# Swaps in an antibody against a Thermonema DUF2007 protein

Target, a DUF2007 domain-containing protein from Thermonema: MQWQTVYQTPYPHRAGIVQQILLERGIQSVILDKKDSMYGLWGELEVQVHPMDVIRALKIVRYEISFEQSDEESL

Starting antibody Fv, with heavy and light chains each numbered sequentially: VH: QVQLVQSGAEVRKPGASVKVSCKASGDFLLFHTFSWVRQAPGQGLEWMGSIAAVQEMTAYAQKFQGRVTITADESTSTAYMELSSLRSEDTAIYYCARGLQFGTYPESWGKGTLVTVSS VL: DIQMTQSPSTLSASIGDRVTITCRASEGFSSTVAWYQQKPGKAPKLLIYKTSTLQSGAPSRFSGSGSGTDFTLTISSLQPDDFATYYCQQAGKGSLTFGGGTKLEIK

Backbone model:
């Protein structure tokens, strides 16, 4: 069964933070860089989890992780 | 099948703001990207911006940066687009459209909201 | 932002004709586009996504192809219901871009 994306970003540090927080909650993830295959609206880095963890991971991303948009865009 | 219900037609004067709503029935905003696309009379489709609610991220077309704000309210399953400093050229039908969160193709479209800007 | 150039802007054709509409992207990052049909007074309707995948419920006479910067929508045998305006669309560099549209008219 293929692992599924729960977060997408152009920023490597955001992908890393998401992966670390998921790990702290007992969820393994991988970060894929799709710069050579598909270019999406939200960036080429994907954080993927096992299908059994998708709902939990999506809730963690939605409710426990927040980034300041203006801070990141000014860099 | 999901329905996207948009708020009613609006008339505004130049310099004002307008806020259009788009309510998704029967679904969570959690898994979807909402996009706002407008169409001036006799013209083509023009993307204004999108929101991915799970990631709390927005993207705006460069043309509208600074004038458009796109938000979402998960508790009411409603996305919003607010356009400020209105001009007559902003007279258009404003569509909301929904795709899968990580898909790049708006799939379901609302019926549109006519916004008329006149002196 | 990616620019999408769609041609022709207007196409006149007869029922039964094979019709081809083209779309060219200014940059070749992605090999995927979507195609939409829009009738007067109605919202756009998705026909094809990922360049060549037919949307559920769309007639099989519609097909899409292309790669790099050049993409096509083909209608194999034009039907009366197909007279409409067609738009291509691509996503890239944090934006969505629509082509200018092709109005397909009865000859």
């Amino acid at each position: 069964m293929q692992w599924q994306t729960v977060y997408q970003t152009p920023y490597p540090h955001r992908a890393g933070i998401v992966q670390q927080i998921l790990l702290e909650r007992g969820i393994q993830s991988v970060i894929l860089d799709k710069k050579d295959s598909m270019y999406g609206l939200w960036g080429e880095l994907e954080v993927q989890v096992h299908p059994m963890d998708v709902i939990r991971a999506l809730k963690i991303v939605r409710y426990e992780i927040s980034f300041e948009q203006s801070d990141e865009e000014s860099l | 099948q999901v329905q996207l219900v948009q708020s009613g037609a609006e008339v505004r004067k130049p310099g004002a703001s307008v806020k259009v709503s788009c309510k998704a029935s029967g679904d969570f905003l959690l898994f979807h990207t909402f996009s706002w696309v407008r169409q001036a009379p006799g013209q083509g489709l023009e993307w204004m911006g999108s929101i991915a609610a799970v990631q709390e991220m927005t993207a705006y077309a460069q043309k509208f940066q600074g004038r458009v704000t796109i938000t979402a309210d998960e508790s009411t399953s409603t996305a919003y687009m607010e356009l400020s400093s209105l001009r007559s050229e902003d007279t258009a039908i404003y569509y909301c459209a929904r795709g899968l969160q990580f898909g790049t193709y708006p799939e379901s479209w609302g019926k549109g909201t006519l916004v008329t800007v006149s002196s | 932002d990616i620019q999408m150039t769609q041609s022709p802007s207007t196409l006149s054709a007869s029922i039964g004709d094979r019709v081809t509409i083209t779309c060219r992207a200014s940059e070749g990052f992605s090999s995927t586009v979507a195609w939409y049909q829009q009738k007067p007074g109605k919202a756009p309707k998705l026909l094809i996504y990922k360049t060549s995948t037919l949307q559920s419920g769309a007639p099989s006479r519609f097909s899409g192809s292309g790669s790099g910067t050049d993409f096509t929508l083909t209608i194999s045998s034009l039907q009366p219901d197909d007279f409409a305006t067609y738009y291509c669309q691509q996503a890239g560099k944090g934006s969505l871009t629509f082509g200018g549209g092709t109005k397909l008219e009865i000859k």

All structures and binding effects here are computed predictions, not measurements.

## Heavy Q55E, heavy T104S and light L96I

Q: Heavy Q55 lies against target Y7 and Q8, hydrogen-bonding to the latter's backbone. Heavy T104 grazes target G40, and light L96 meets target L41. Are these swaps harmful or helpful?

A: Harmful, the prediction says, so the start remains the working design. The mutant has no reliable pose. Glutamate lacks glutamine's hydrogen-bond donor, which may matter, but no swap is tested alone.

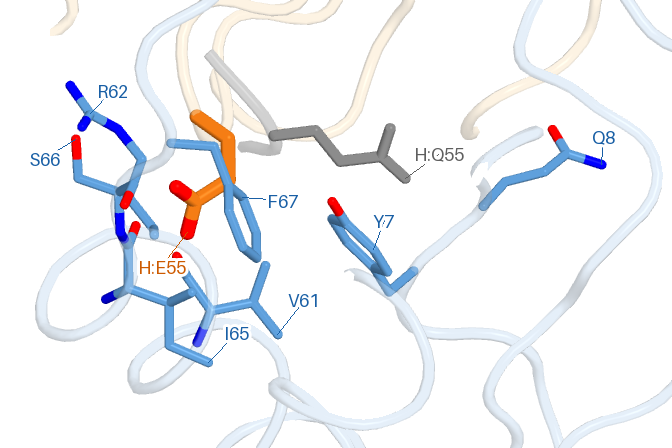
Heavy Q55E laid onto the earlier pose, with the old side chain gray, the new one orange and target residues, including Y7 and Q8, blue. In every panel, a dashed line is a polar contact in that particular model; the description keeps to bonds found in a majority of the models.

## Heavy S50Y, heavy I51T and light G92L

Q: Heavy S50 rests against target W42, which heavy I51 only brushes. Light G92 skims target Y39. Would the antibody bind better or worse after these swaps?

A: Worse, as modelled, and they are dropped. The mutant cannot be placed with confidence. Tyrosine crowding target W42 is one possible cause.

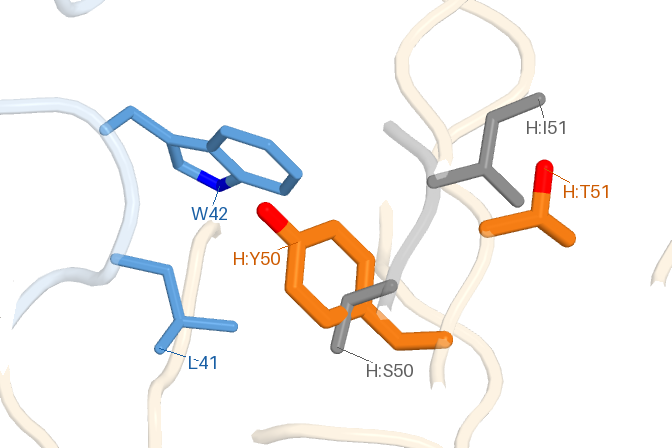
Heavy S50Y and I51T beside target L41 and W42.

## Light T32N

Q: Light T32 just reaches target M38. Is binding impaired by asparagine here?

A: No, predicted binding is preserved, though the swap is not adopted. The asparagine finds no lasting contact, and heavy T33 loses its hydrogen bond to target W42, suggesting that neither interaction is essential.

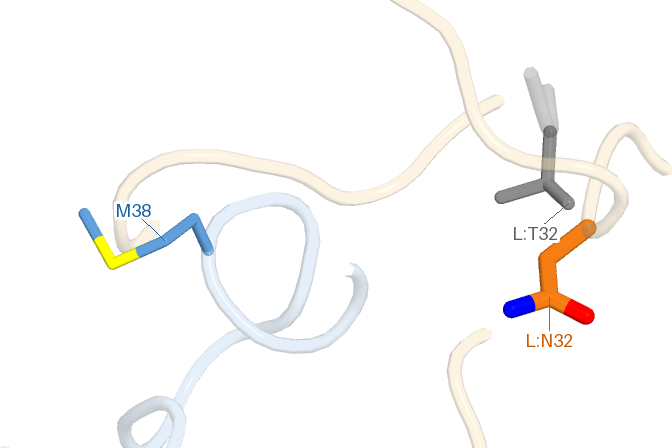
Light T32N near target M38.

## Heavy L29V and light L96I

Q: Heavy L29 has no consistent target contact, while light L96 sits against target L41. Do these swaps make the association less stable?

A: No, it is predicted to become more stable, and this mutant becomes the working design. Heavy V29 stays off the target, and light I96 still meets target L41. Target W42 gains heavy F102 but loses its hydrogen bond with heavy T33, and heavy Q55 stops packing against target Q8. The hydrophobic fit may improve, through either swap or both.

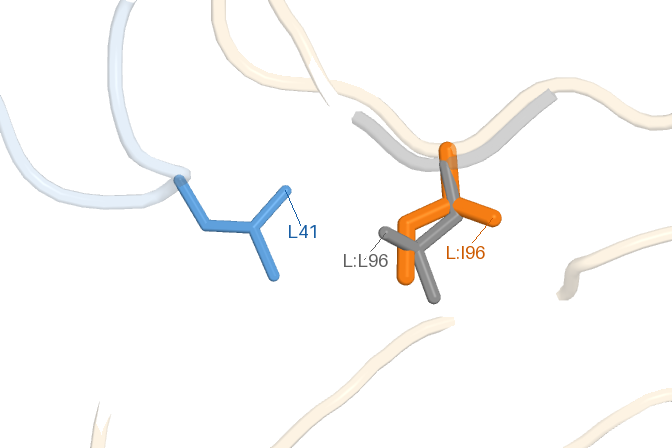
Light L96I beside target L41, with the old binder laid onto the new pose.

## Heavy F31L, A52Q and E56D

Q: Heavy F31 covers target I55 and L58, heavy A52 meets target W42, and heavy E56 forms a salt bridge with target R62. True or false: these swaps make a weaker binder.

A: False, it is predicted to be stronger, and all three are kept. Heavy L31 retains target L58, while heavy F28 takes over target I55. Heavy Q52 stays against target W42, but heavy F102 leaves it, and light K93 leaves target Y39. The shorter heavy D56 hardly reaches target R62, so that salt bridge seems dispensable. The contacts do not readily explain the gain.

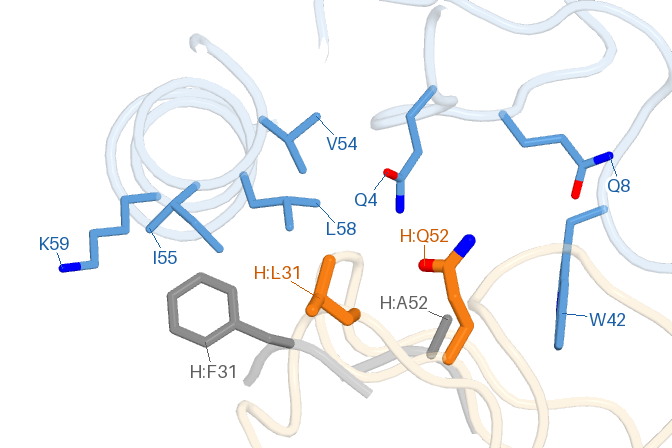
Heavy F31L and A52Q with target residues including W42, I55 and L58.

## Heavy F28D and T33S

Q: Heavy F28 lies along target helix residues I55, L58 and K59, and heavy T33 contacts target W42. Should these swaps be avoided?

A: Not necessarily; they are predicted to be neutral, and the working design stands. Heavy D28 only grazes target K59, and heavy S33 has no lasting contact. The lost packing may contribute little.

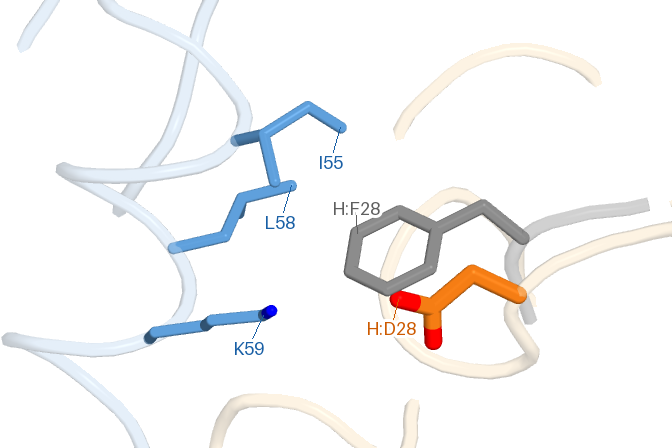
Heavy F28D near target I55, L58 and K59.

## Heavy V54I

Q: Heavy V54 nestles against target helix residues L58, V61 and R62. Is isoleucine harmful or helpful?

A: Harmful, by prediction, so valine stays. Isoleucine keeps target L58 and R62 but loses V61. Heavy F28 also comes off target I55, and heavy L30 off target R62. The extra carbon may disturb a snug fit.

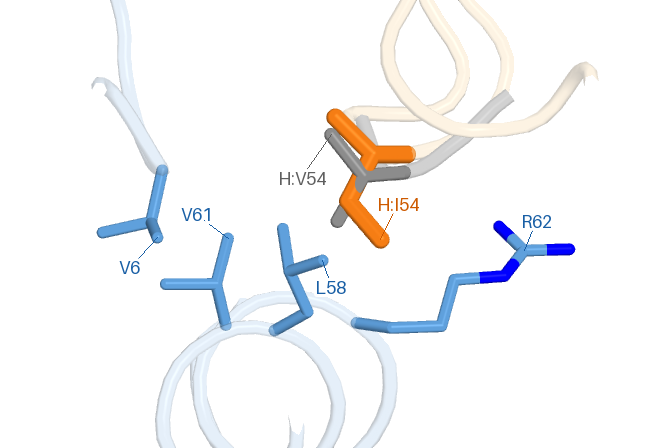
Heavy V54I among target V6, L58, V61 and R62.

## Heavy Q101A

Q: Heavy Q101, in CDR-H3, makes no persistent target contact. Would the antibody bind better or worse with alanine?

A: Better, as computed, and the swap is kept. Alanine only brushes target W42, but heavy T104 now meets target Y39, and heavy E74 packs against target Y63. Trimming the side chain may let other residues settle closer.

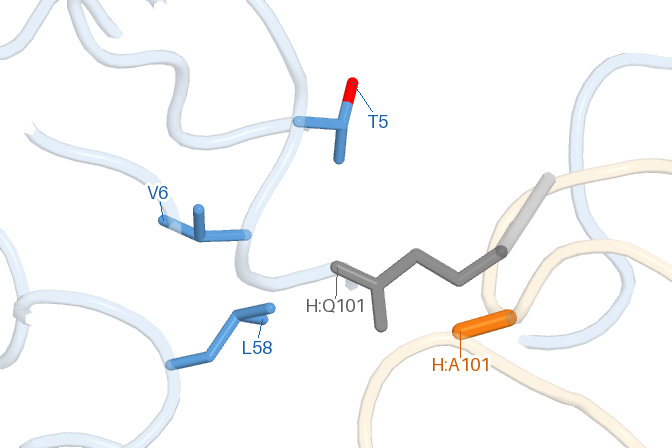
Heavy Q101A with target T5, V6 and L58.

## Heavy T58Q and A59E

Q: Heavy T58 skims target W42, and heavy A59 rests against it. Is binding impaired by these swaps?

A: Yes, predicted binding is impaired, and both are discarded. The new residues touch target W42 much as before, so contacts do not explain the loss. Placing a charge beside the indole ring may be costly.

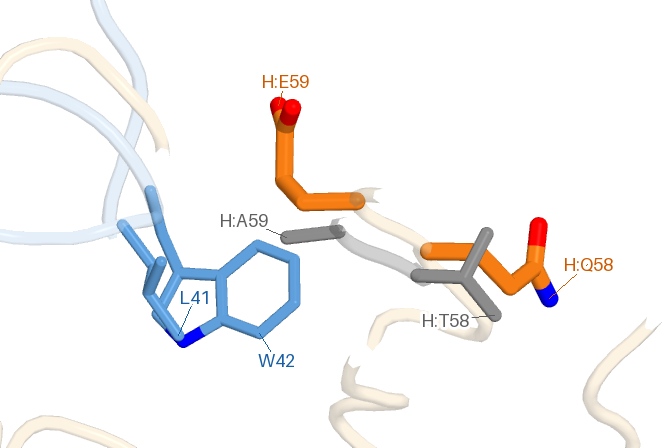
Heavy A59E and T58Q near target L41 and W42.

## Heavy M57W, G103L and T104L

Q: Heavy M57 leans on target W42 and heavy T104 on target Y39, while heavy G103 has no regular partner. Do these larger side chains make the association less stable?

A: Yes, far less stable in the prediction, and none is kept. Heavy W57 meets target W42, heavy L103 grazes target Y39, and heavy L104 shifts to target L41 and W42. Heavy S50 loses target W42, and heavy F102 loses target L58. The combined bulk may displace useful packing.

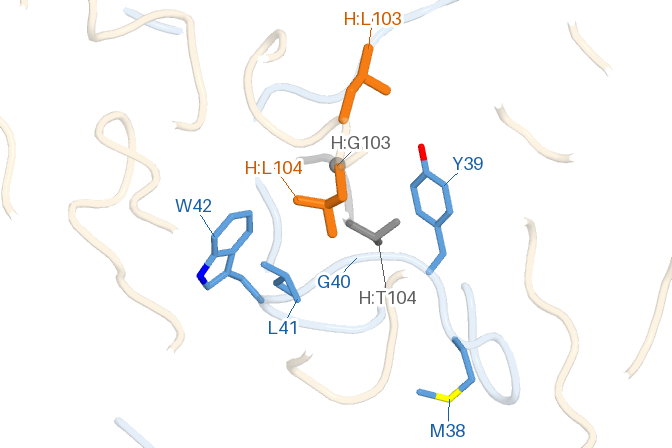
Heavy T104L and G103L beside the target loop from M38 to W42.

## Heavy A53P and light T32N

Q: Heavy A53 lightly touches target R62, as light T32 does target Y39. True or false: these swaps make a weaker binder.

A: False, predicted binding strengthens, and both join the working design. The backbone of heavy P53 hydrogen-bonds to target R62, light N32 brushes target M38, and heavy T104 loses target Y39. Proline may steady CDR-H2 with its carbonyl facing the arginine. It is the likelier contributor, since light T32N alone looks neutral, although in an earlier design.

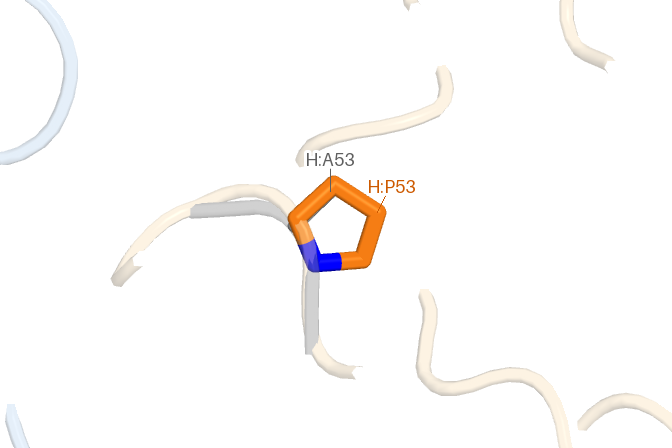
Heavy A53P, with no target residue close enough to be drawn.

## Heavy L30Y and F102Q

Q: Heavy L30 contacts target R62. Heavy F102 spans the target strand from T5 to Q8 and reaches target L58. Should these swaps be avoided?

A: Yes, predicted binding drops sharply, and they are rejected. Heavy Y30 moves to target V54, I55 and L58, while heavy Q102 makes only glancing contacts. Heavy V54 loses target L58 and V61, and heavy E74 loses its hydrogen bond to target Y63, although heavy L31 and T33 gain contacts. The aromatic ring plausibly anchors the interface, but the tyrosine may share the blame.

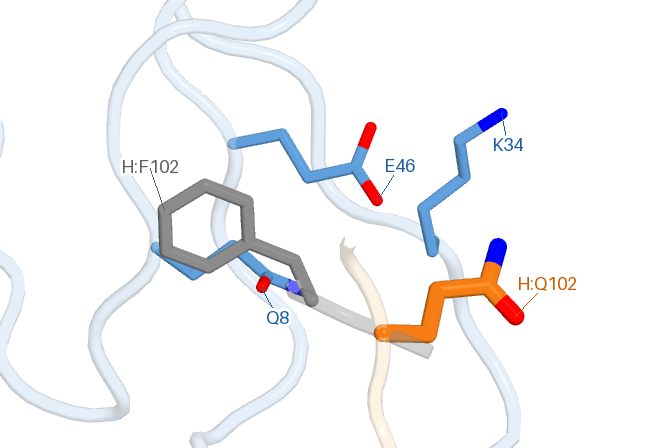
Heavy F102Q near target Q8, K34 and E46, with the old binder laid onto the new pose.

## Heavy V54F and Q55M

Q: Heavy V54 sits against target L58 and V61. Heavy Q55 meets target Y7 and hydrogen-bonds to the backbone of target Q8. Is this pair harmful or helpful?

A: Very harmful, as modelled, so the working design stands. Heavy F54 contacts target L58 and R62, and its backbone bonds to that arginine in place of heavy P53. Heavy M55 trades the strand for target V61, and heavy E74 loses its bond to target Y63. Excess bulk and the missing amide could both contribute.

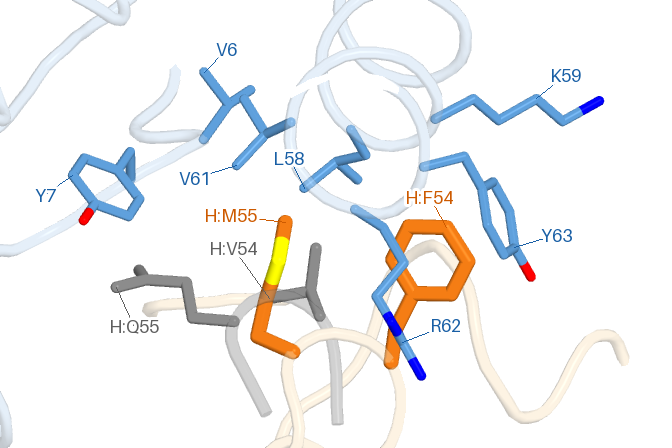
Heavy V54F and Q55M with target residues including Y7, L58, V61 and R62.

## Heavy T33S, heavy G99Q and light F29I

Q: Heavy T33 grazes target L41 and W42, light F29 skims target D36 and Y39, and heavy G99 has no lasting contact. Would the antibody bind better or worse after these swaps?

A: Better, by prediction, and all three carry forward. Of the new residues, only heavy Q99 even brushes the target, at L41. Elsewhere, heavy V29 gains target R62, heavy L30 gains target L58, and heavy T104 gains target G40, while heavy L31 loses target L58 and heavy V54 loses target V61. The benefit seems indirect and cannot be assigned to one swap.

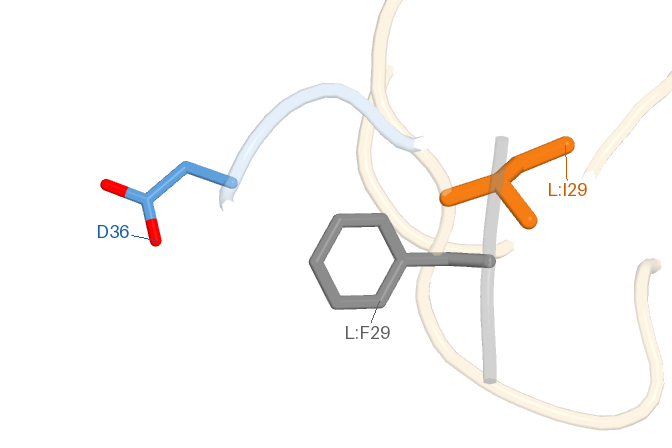
Light F29I near target D36.

## Heavy S50E

Q: Heavy S50 lies against target W42. Is binding impaired by glutamate here?

A: Yes, severely so in the prediction, and serine stays. No dependable pose emerges. Together with the earlier tyrosine mutant, this suggests little room beside the tryptophan, and burying a charge could add to the cost.

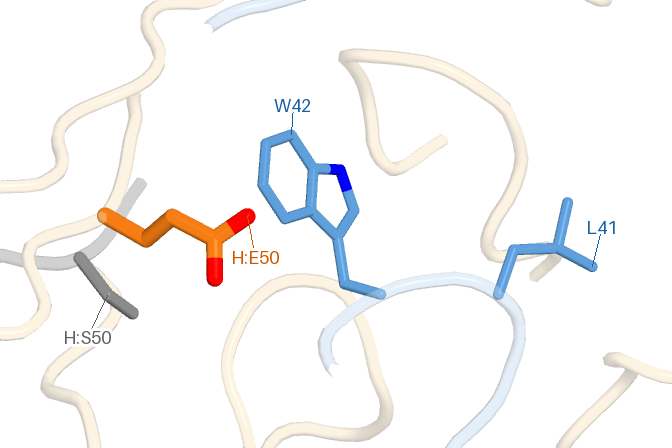
Heavy S50E beside target L41 and W42.

## Heavy Q52N, light S31T and light G92S

Q: Heavy Q52 rests on target W42, light S31 just reaches target Y39, and light G92 grazes target M38. Do these swaps make the association less stable?

A: Yes, it is expected to be much less stable, and they are dropped. Heavy N52 keeps target W42, light T31 has no lasting contact, and heavy T104 loses target G40. Light S92 and G94 gain hydrogen bonds to the backbone of target S37 and G40, respectively. These changes do not explain so large a loss.

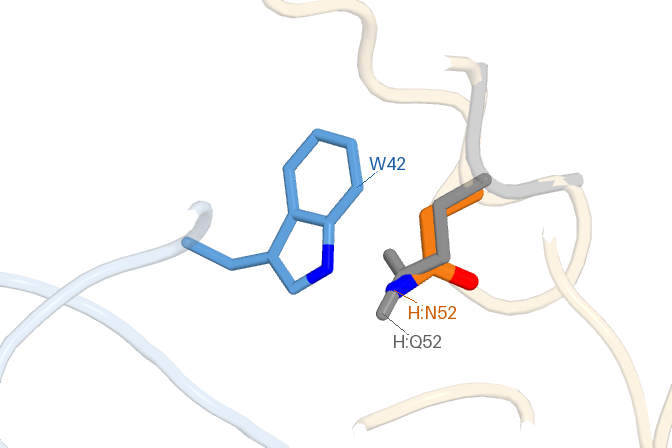
Heavy Q52N beside target W42.

## Heavy L30I, D56L and T58D

Q: Heavy L30 lies across target L58, K59 and R62. Heavy D56 brushes target R62, and heavy T58 brushes target W42. True or false: these swaps make a weaker binder.

A: True, predicted binding is far weaker, and none is kept. Heavy I30 loses target L58, heavy L56 packs against target R62, and heavy D58 still grazes target W42. Heavy V54 regains target V61, but heavy V29 loses target R62 and heavy T104 loses target G40. Altered branching against the helix or the relocated charge may be responsible.

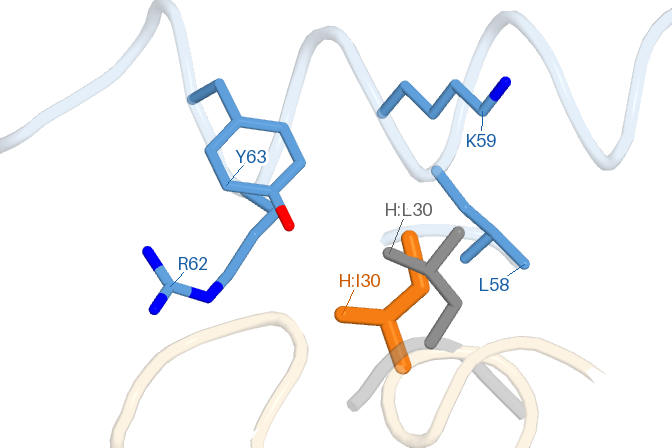
Heavy L30I beside target L58, K59, R62 and Y63.

## The resulting design

The best design is the working design reached with heavy T33S, heavy G99Q and light F29I. It also carries heavy L29V, F31L, A52Q, A53P, E56D and Q101A, and light T32N and L96I. It is predicted to bind far better than the start, with a confidently modelled interface.

Its sequence: VH: QVQLVQSGAEVRKPGASVKVSCKASGDFVLLHSFSWVRQAPGQGLEWMGSIQPVQDMTAYAQKFQGRVTITADESTSTAYMELSSLRSEDTAIYYCARQLAFGTYPESWGKGTLVTVSS VL: DIQMTQSPSTLSASIGDRVTITCRASEGISSNVAWYQQKPGKAPKLLIYKTSTLQSGAPSRFSGSGSGTDFTLTISSLQPDDFATYYCQQAGKGSITFGGGTKLEIK

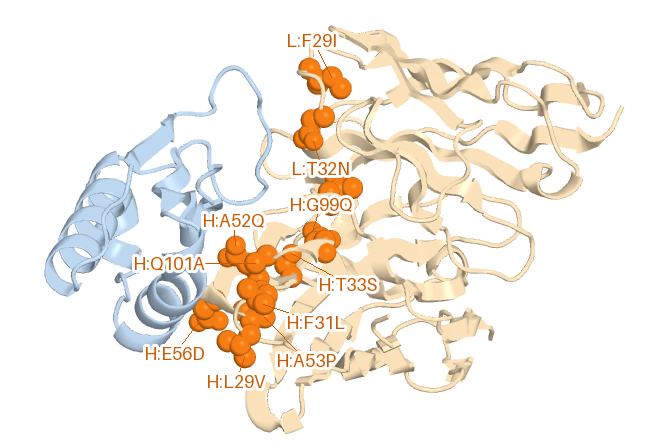
The whole final complex, with the target pale blue, the binder pale orange and side chains that differ from the start as orange spheres.

## What this target wants

Around target loop residues L41 and W42, the predictions favor close, uncharged packing. Heavy W47 and light I96 meet the leucine, while heavy Q52, M57 and the small S50 and A59 surround the tryptophan.

Along the target strand from T5 to Q8, they favor keeping the aromatic heavy F102 and the hydrogen-bonding amide of heavy Q55, though neither is swapped alone.

On the target helix from I55 to Y63, they favor modest aliphatic side chains: heavy V29, L30, L31 and V54. Target R62 pairs with the backbone of heavy P53 and the acidic heavy E74, which also hydrogen-bonds to target Y63.

The clearest swaps to avoid are heavy S50E and V54I. Combined mutants also caution against more bulk at heavy 57, 103 and 104, and acids at heavy 58 and 59. Predicted gains often accompany changes at the fringe of the interface, while a new hydrogen bond or a larger side chain is no guarantee of improvement.